The starting design is a 72-residue minibinder for a peptidylprolyl isomerase from Cyclophyllidea. All structures and binding verdicts here come from calculation, not experiment.

Target: MYRTVFNIVRLLLYVISVSGLNQSRKLTDLSIGIIRSASESECHLFVEKRDEVSVTFSGRLLKDNRTFASNVGEPPFSFKVGTDAIIPGWNKGILGMCLQEKRRIFVPSSMGYGAGGRPPDVPENADLVFDIELSHIIKSVNDEF

Starting design: MLTREDLEELFEEAPPGEPLSEERIRRLAASPEDYVPVPPSSDLEEVLRRLKETGKWVVFELRGRRFAIRRA

Co-folded model of the target and the binder:
């Protein structure tokens, strides 16, 4: 019985998403939600610019919830924060993450893949939702000579 | 704009093991004035309104568990 009710609710949400009422649904800002905080003992290190970090993530399209990228169940993805290695929404949305924190970030297309998208998986002007879990931080070294 | 469902999905994704502690809330802001608590009796439309009106962390409760969300 509740599978039928659950499916009806999901269908109604889908119809709203596809209807003209949802064509005006756009993100104007980056939004950052904390899904799971780190324990106090683990929140001694947090993400800053120039740190190298490793994450487990999944990314989906806001419009239809289709997953377009994920490394869940695979090795973590590593990158340097504050560089062009990642989209602007990530660079801003992960600042201050503690080790083992999990965030959901809602990324407007202007801070994602923009008007061009990322063919074939990310269409033009796509607003995105990412779940990101921080598994490792290597703090930057001051490069002064 | 974020919707009520977007906030409800935070609950569904969150594992049951690590609540948002008082200390973590303090680390989200330099002082209590740097975040906006929403009473547990408030609906999610109030959370969305405060999220839109401020650039601060909005701390709210959803089915007995605390979350924080911020417009950046």
């Amino acid at each position: 019985m509740y599978r039928t009710v659950f499916n009806i609710v999901r269908l109604l949400l889908y119809v709203i998403s596809v209807s003209g009422l949802n064509q005006s649904r756009k993100l104007t800002d980056l939004s950052i939600g904390i899904i799971r905080s780190a324990s106090e003992s683990e929140c001694h290190l947090f993400v800053e610019k120039r740190d190298e970090v490793s994450v487990t993530f999944s990314g989906r399209l806001l419009k239809d919830n289709r997953t377009f990228a994920s490394n869940v169940g695979e090795p973590p993805f590593s990158f340097k924060v504050g560089t062009d290695a990642i989209i602007p929404g990530w660079n801003k949305g992960i600042l201050g993450m503690c080790l083992q924190e999990k965030r959901r970030i809602f990324v407007p297309s202007s801070m994602g893949y923009g008007a061009g998208g990322r063919p074939p998986d990310v269409p033009e002007n796509a607003d995105l939702v990412f779940d990101i879990e921080l598994s490792h931080i290597i703090k930057s070294v001051n490069d002064e000579f | 704009m974020l919707t009520r469902e977007d906030l409800e999905e935070l609950f569904e994704e969150a594992p049951p093991g690590e609540p948002l502690s008082e200390e973590r809330i303090r680390r989200l802001a330099a002082s209590p004035e740097d975040y906006v608590p929403v009473p547990p009796s408030s609906d999610l439309e109030e959370v969305l309104r405060r999220l839109k009106e401020t650039g601060k962390w909005v701390v709210f409760e959803l089915r007995g568990r605390r979350f924080a969300i911020r417009r950046a």

The binder's last strand and tail lie along the target's Leu30 to Ile34, with backbone hydrogen bonds from binder Ala68, Arg70 and Ala72. Its first helix forms salt bridges with target Arg25, Arg60 and Arg104, and its second with target Glu101. Each candidate is compared with the parent sequence, the best design so far.

## Candidate 1

How do Pro19Gly, Leu20Tyr and Ala68Pro fare?

Result: A large predicted loss, with no reliable pose. Binder Ala68 pairs with the backbone of target Ile34. Proline lacks an amide hydrogen and may disrupt that pairing, though the loop swaps could contribute.

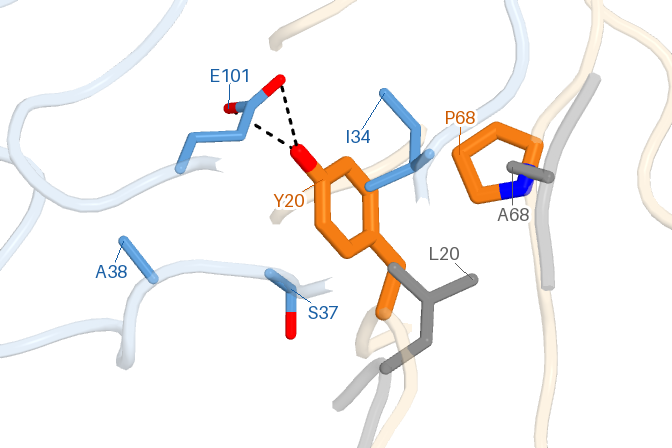
Leu20Tyr and Ala68Pro near target Ile34 and Ser37, with old side chains gray, new ones orange and target residues blue. Only one of the repeated predictions is pictured each time, with dashes for its possible hydrogen bonds; the discussion ignores those that don't recur across predictions.

## Candidate 2

What follows from Asp6Phe, Leu10Ala and Glu18Pro?

Result: The modelled interface deteriorates. Binder Phe6 lies against target Leu62 and Phe106 but cannot keep aspartate's salt bridge to target Arg25. Pro18 gives up packing on target Arg36. These changes may outweigh Ala10's new contact with target Phe106.

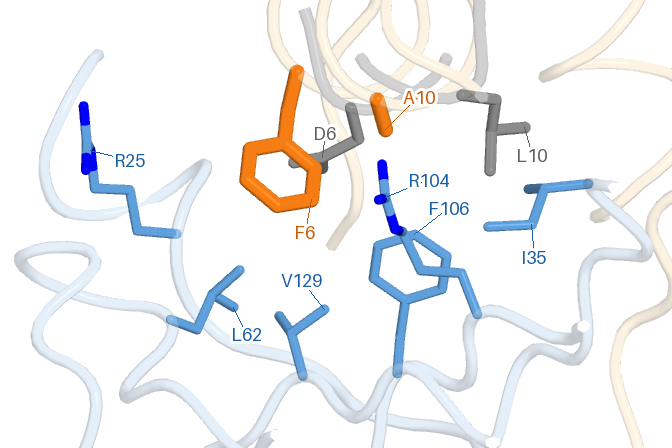
Asp6Phe and Leu10Ala with target Arg25, Arg104 and Phe106.

## Candidate 3

What about Leu10Phe, Leu28Met and Phe67Ile?

Result: The predicted loss is large. Binder Phe10 spreads across target Arg60, Leu62, Phe106 and Val129, but binder Glu9 loses its salt bridges and Met28 leaves target Ile34. The ring's extra packing may come at its neighbours' expense.

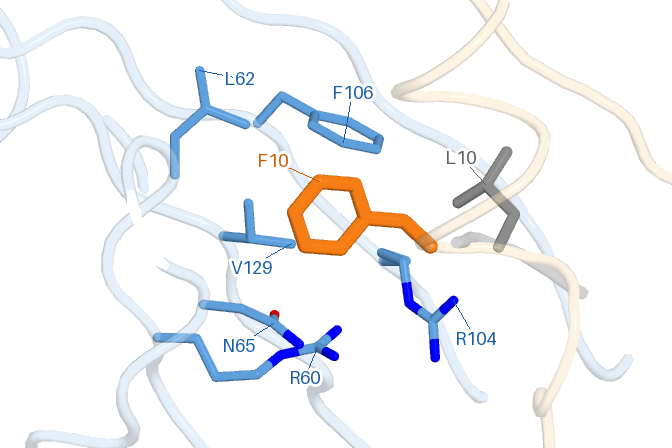
Leu10Phe with target Arg60, Arg104 and Phe106, the old binder overlaid on the new pose.

## Candidate 4

Where do Leu20Lys, Arg70Asn and Ala72Arg lead?

Result: To a large predicted loss and an uncertain pose. In the parent sequence, Ala72 nestles against target Leu30, Ile32 and Lys92. Arginine may suit that oily, positively flanked spot poorly, but no swap is isolated.

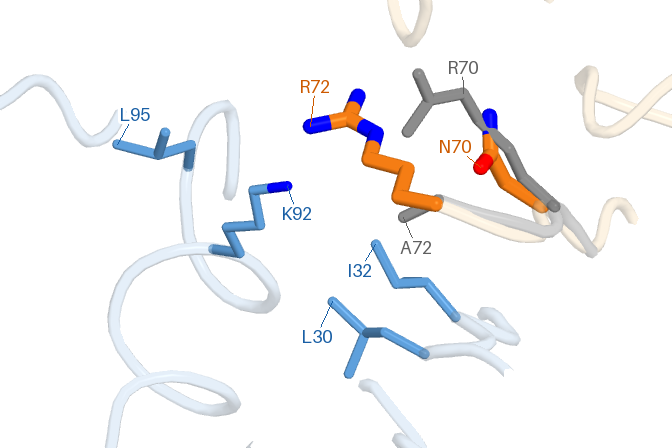
Ala72Arg and Arg70Asn near target Leu30, Ile32 and Lys92.

## Candidate 5

What happens with Leu2Asp, Thr3Glu and Glu9Trp?

Result: The modelled interface deteriorates sharply, leaving no dependable pose. The swaps put charge where binder Leu2 meets target Phe106, and bulk where Glu9 pairs with target arginines. Either could be responsible.

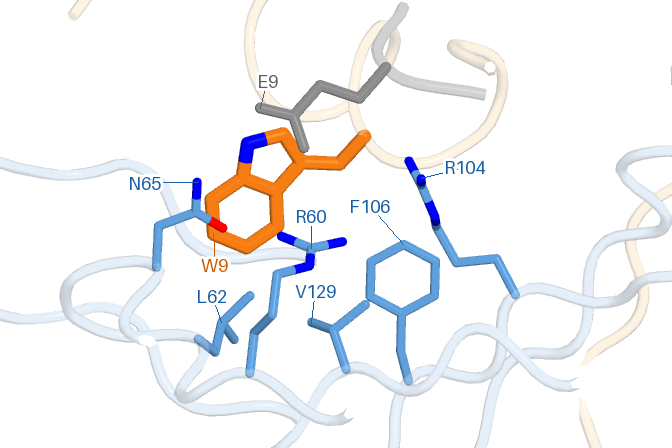
Glu9Trp near target Arg60 and Arg104.

## Candidate 6

What do Leu10Met and Val58Ile do?

Result: They bring a predicted gain and are carried forward. Binder position 10 shifts from target Arg104 to Gly33 and Ile35, where flexible methionine plausibly fits well. Ile58 makes no lasting target contact, though it could act through the fold.

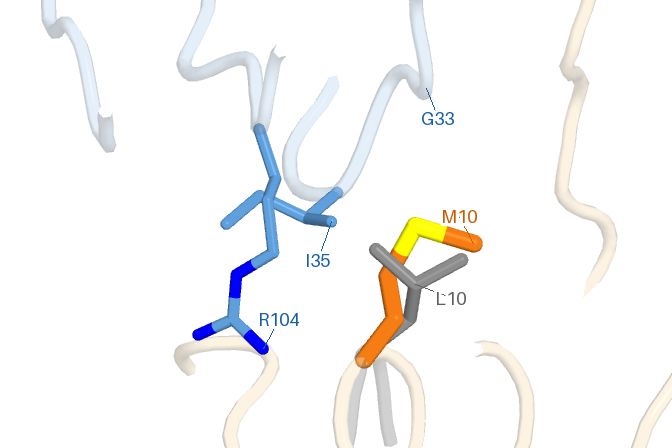
Leu10Met with target Gly33, Ile35 and Arg104.

## Candidate 7

How does the parent sequence take Asp6Ala, Arg24Lys and Phe67Tyr?

Result: With a large predicted loss. Binder Ala6 abandons target Arg25 and Phe106, and Tyr67 slips off target Ile35. Lys24 keeps the salt bridge to target Glu101 but loses arginine's hydrogen bond to Gly96 and packing on Cys43 and Cys98, suggesting that charge alone is insufficient.

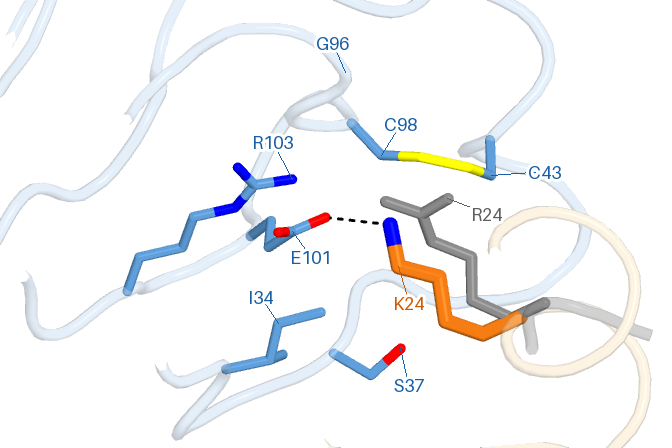
Arg24Lys with target Cys43, Gly96 and Glu101.

## Candidate 8

What comes of Met10Val and Glu13Asp?

Result: The modelled interface deteriorates. Binder Val10 no longer reaches target Gly33 and Ile35, while Asp13 keeps its salt bridge to target Arg104 without packing against it. Shorter side chains probably leave this face less well filled.

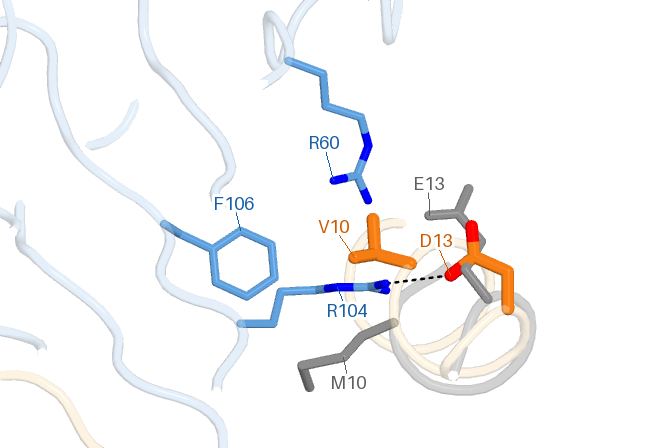
Met10Val and Glu13Asp with target Arg104 and Phe106, the old binder overlaid on the new pose.

## Candidate 9

What is the effect of Glu23Ile, Arg24Asp and Arg70Glu?

Result: A large predicted loss, without a trustworthy pose. Binder Asp24 would set a negative charge where arginine pairs with target Glu101. Repulsion is plausible, although position 70 also reverses charge.

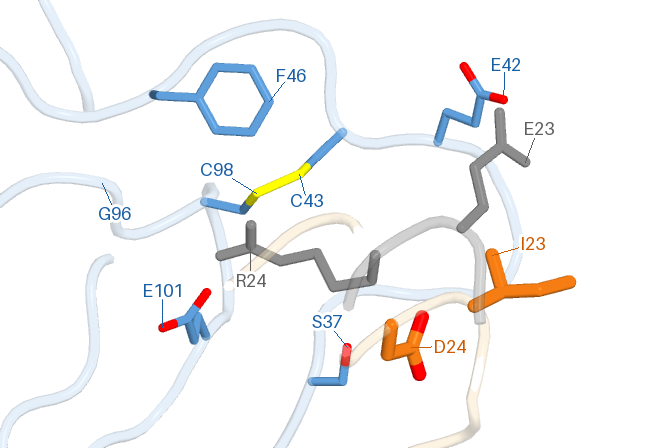
Arg24Asp and Glu23Ile near target Glu42 and Glu101, the variant overlaid on the earlier design's pose.

## Candidate 10

How do Asp6Glu, Glu13Asp and Leu20Gln compare?

Result: The modelled interface deteriorates greatly. Yet both binder acids keep their salt bridges, and Gln20 gains a hydrogen bond to target Ser37. Binder Pro15 leaves target Lys102, but the contacts hardly explain so large a drop.

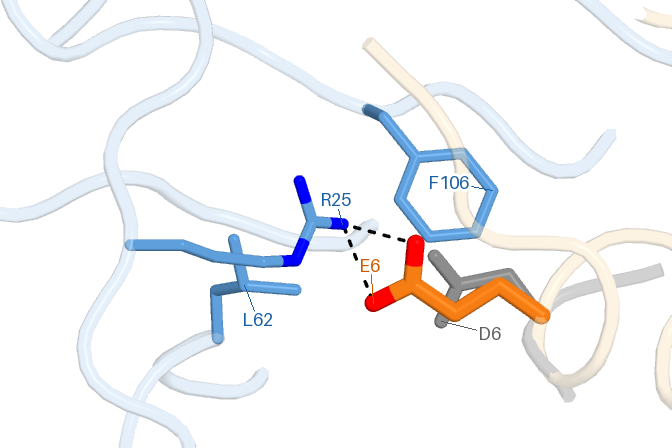
Asp6Glu with target Arg25 and Phe106.

## Candidate 11

What do Glu9Arg, Glu23Ala and Ala30Gly bring?

Result: The modelled interface improves, and all three join the parent sequence. Binder Ala23 removes a like-charge pairing with target Glu42. Arg9 hydrogen-bonds to target Asn65 despite nearby arginines, and Gly30 stays clear of the target. Binder Arg65 also finds the backbone of target Ile35. Reduced repulsion at position 23 may help, but credit cannot be divided.

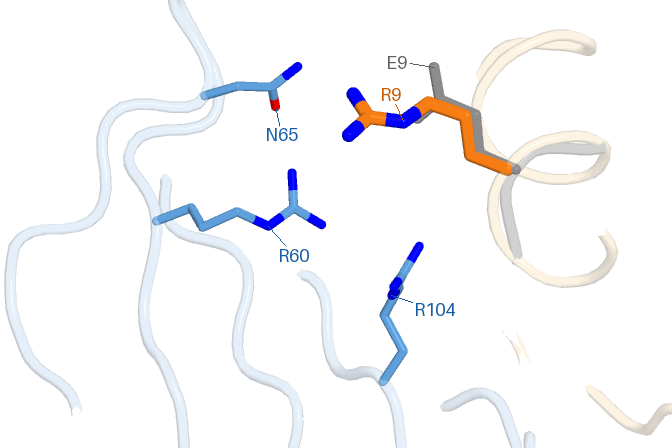
Glu9Arg with target Arg60, Asn65 and Arg104.

## Candidate 12

How do Leu20Ile, Ser42Ala and Ala72Val perform?

Result: The modelled interface holds about level, so the parent sequence stays. Binder Val72 repeats alanine's contacts. Ile20 picks up target Ile34 while binder Leu28 lets it go, possibly an even trade.

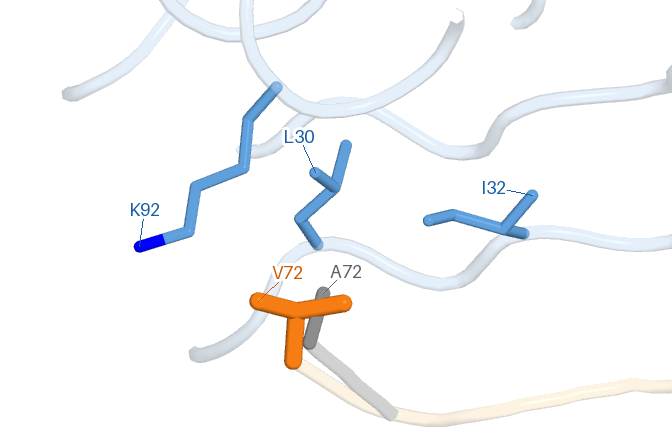
Ala72Val with target Leu30, Ile32 and Lys92.

## Candidate 13

What follows Arg9Glu, Arg65Glu and Ala68Leu?

Result: A predicted loss. Binder Glu9 forms a salt bridge with target Arg60, and Leu68 adds packing on target Ile34. However, the hydrogen bonds from binder Arg9 to target Asn65 and binder Arg65 to target Ile35 vanish, perhaps costing more.

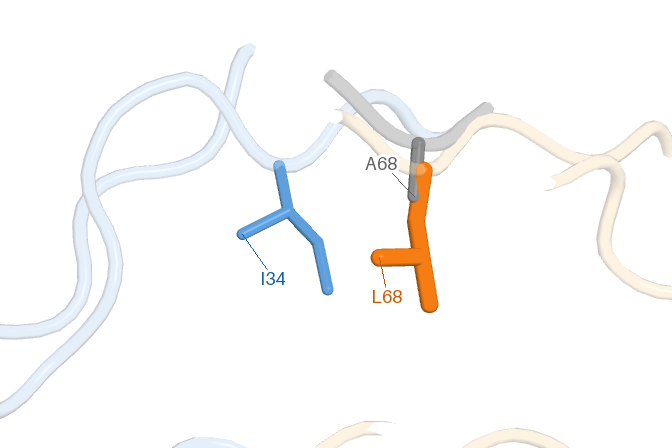
Ala68Leu with target Ile34.

## Candidate 14

What about Glu18Trp, Leu20Phe and Phe67Tyr?

Result: The modelled interface deteriorates steeply. Binder Trp18 and Phe20 add packing on target Ala38 and Ile34, and Tyr67 stays on target Ile35. Binder Arg9 loses target Asn65 and Met10 loses target Gly33, so the bulkier rings may unsettle the first helix.

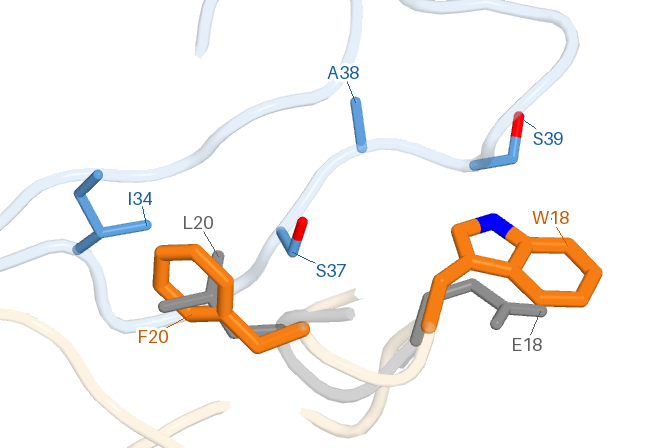
Glu18Trp and Leu20Phe with target Ile34, Ala38 and Ser39.

## Candidate 15

Where do Phe11Ala, Pro37Glu and Ala72Val lead?

Result: To a predicted gain, and all are kept. Binder positions 11 and 37 have no persistent target contact, and Val72 stays on target Leu30 and Ile32 while leaving Lys92. A new salt bridge links binder Arg27 to target Glu40. Since Ala72Val also appeared in a neutral candidate, the benefit may be indirect.

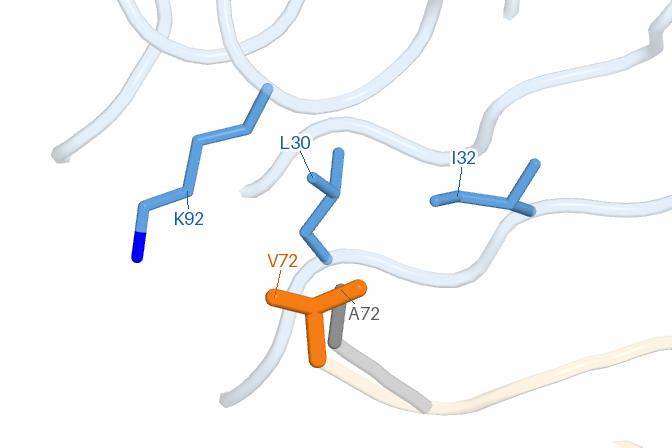
Ala72Val with target Leu30, Ile32 and Lys92.

## Candidate 16

What happens with Leu2Glu, Leu20Glu and Val72Ala?

Result: The modelled interface deteriorates. Binder Glu2 turns from target Phe106 toward Thr28, Glu20 hydrogen-bonds to target Ser37, and Ala72 releases target Ile32. Binder Met1 loses its backbone pairing with target Lys26. The new polar contacts apparently do not compensate.

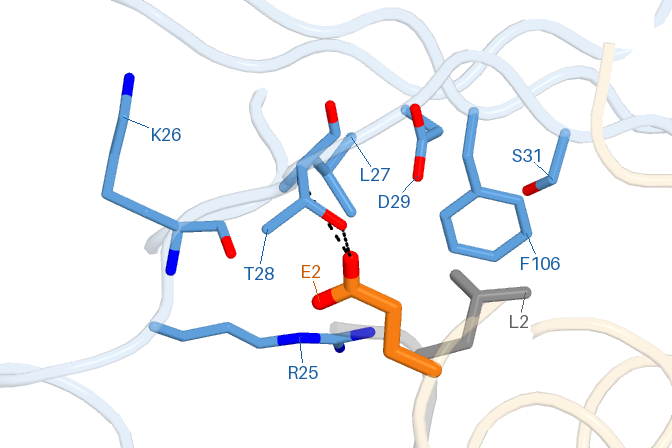
Leu2Glu with target Lys26, Thr28 and Phe106.

## Candidate 17

What do Leu28Asn and Val72Lys do?

Result: They give a predicted loss. Binder Lys72 keeps valine's contacts, but polar Asn28 leaves target Ile34. Nearby, binder Arg24 and Arg27 lose their links to target Gly96 and Glu40, suggesting a loosened second helix.

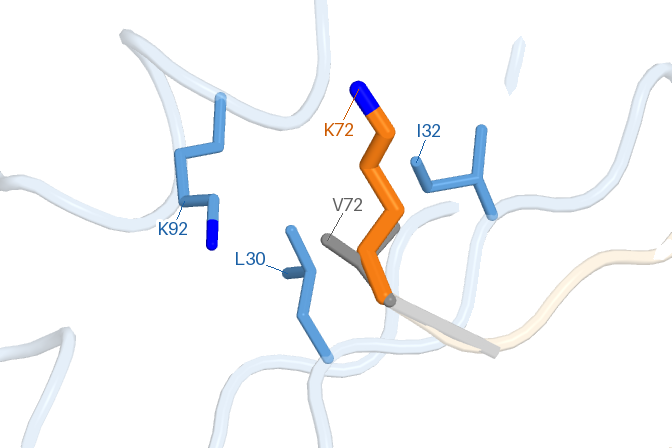
Val72Lys with target Leu30, Ile32 and Lys92.

## Candidate 18

How do Glu18Gln, Ser21Phe and Arg65Met fare?

Result: The outcome is a predicted loss. Binder Gln18 packs as before. Phe21 settles on target Ser39 and Glu40, possibly displacing binder Arg27, whose salt bridge disappears. Met65 cannot reproduce arginine's hydrogen bond to target Ile35.

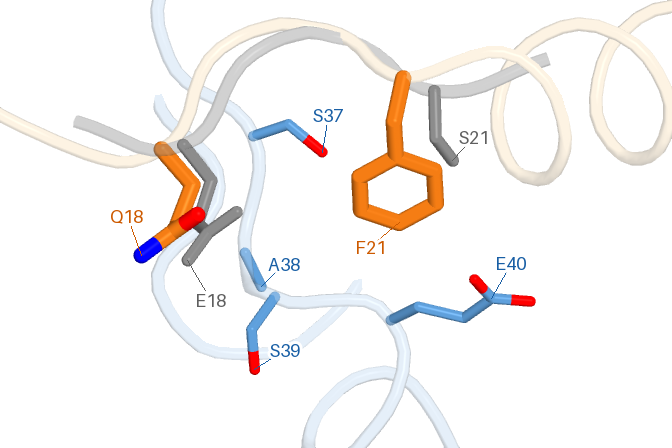
Glu18Gln and Ser21Phe with target Ala38, Ser39 and Glu40.

## The best design

Candidate 15 is best overall, with a confidently modelled interface and a large predicted gain over the start. It carries Glu9Arg, Leu10Met, Phe11Ala, Glu23Ala, Ala30Gly, Pro37Glu, Val58Ile and Ala72Val.

Final design: MLTREDLERMAEEAPPGEPLSEARIRRLAGSPEDYVEVPPSSDLEEVLRRLKETGKWIVFELRGRRFAIRRV

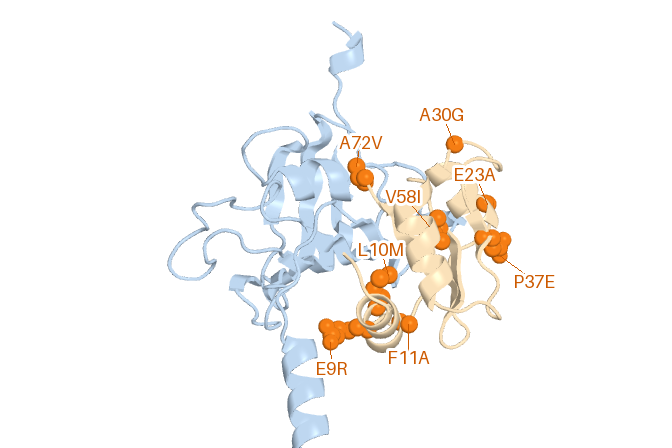
The final complex, target pale blue and binder pale orange, with side chains that differ from the start as orange spheres.

## What this target wants

Because swaps came in groups, these preferences are inferences. The predictions favor backbone pairing from binder positions 68, 70 and 72 to target Ile34, Ile32 and Leu30, with alanine or valine at 72. They favor hydrophobic cover around it: binder Met10 and Phe67 on target Ile35, Leu28 and Trp57 on target Ile34, and Leu2 on target Phe106.

At the edges, they favor binder Asp6 and Glu13 against target Arg25 and Arg104, binder Arg24 and Arg27 against target Glu101 and Glu40, and binder Arg65 reaching the target's backbone. A small neutral residue at binder position 23 avoids the target's nearby acids.

The models argue against proline in the pairing strand, acids at binder positions 2 and 24, and replacing Leu28 with a polar residue. Added aromatic bulk also warrants caution, since its extra packing repeatedly coincides with contacts lost elsewhere.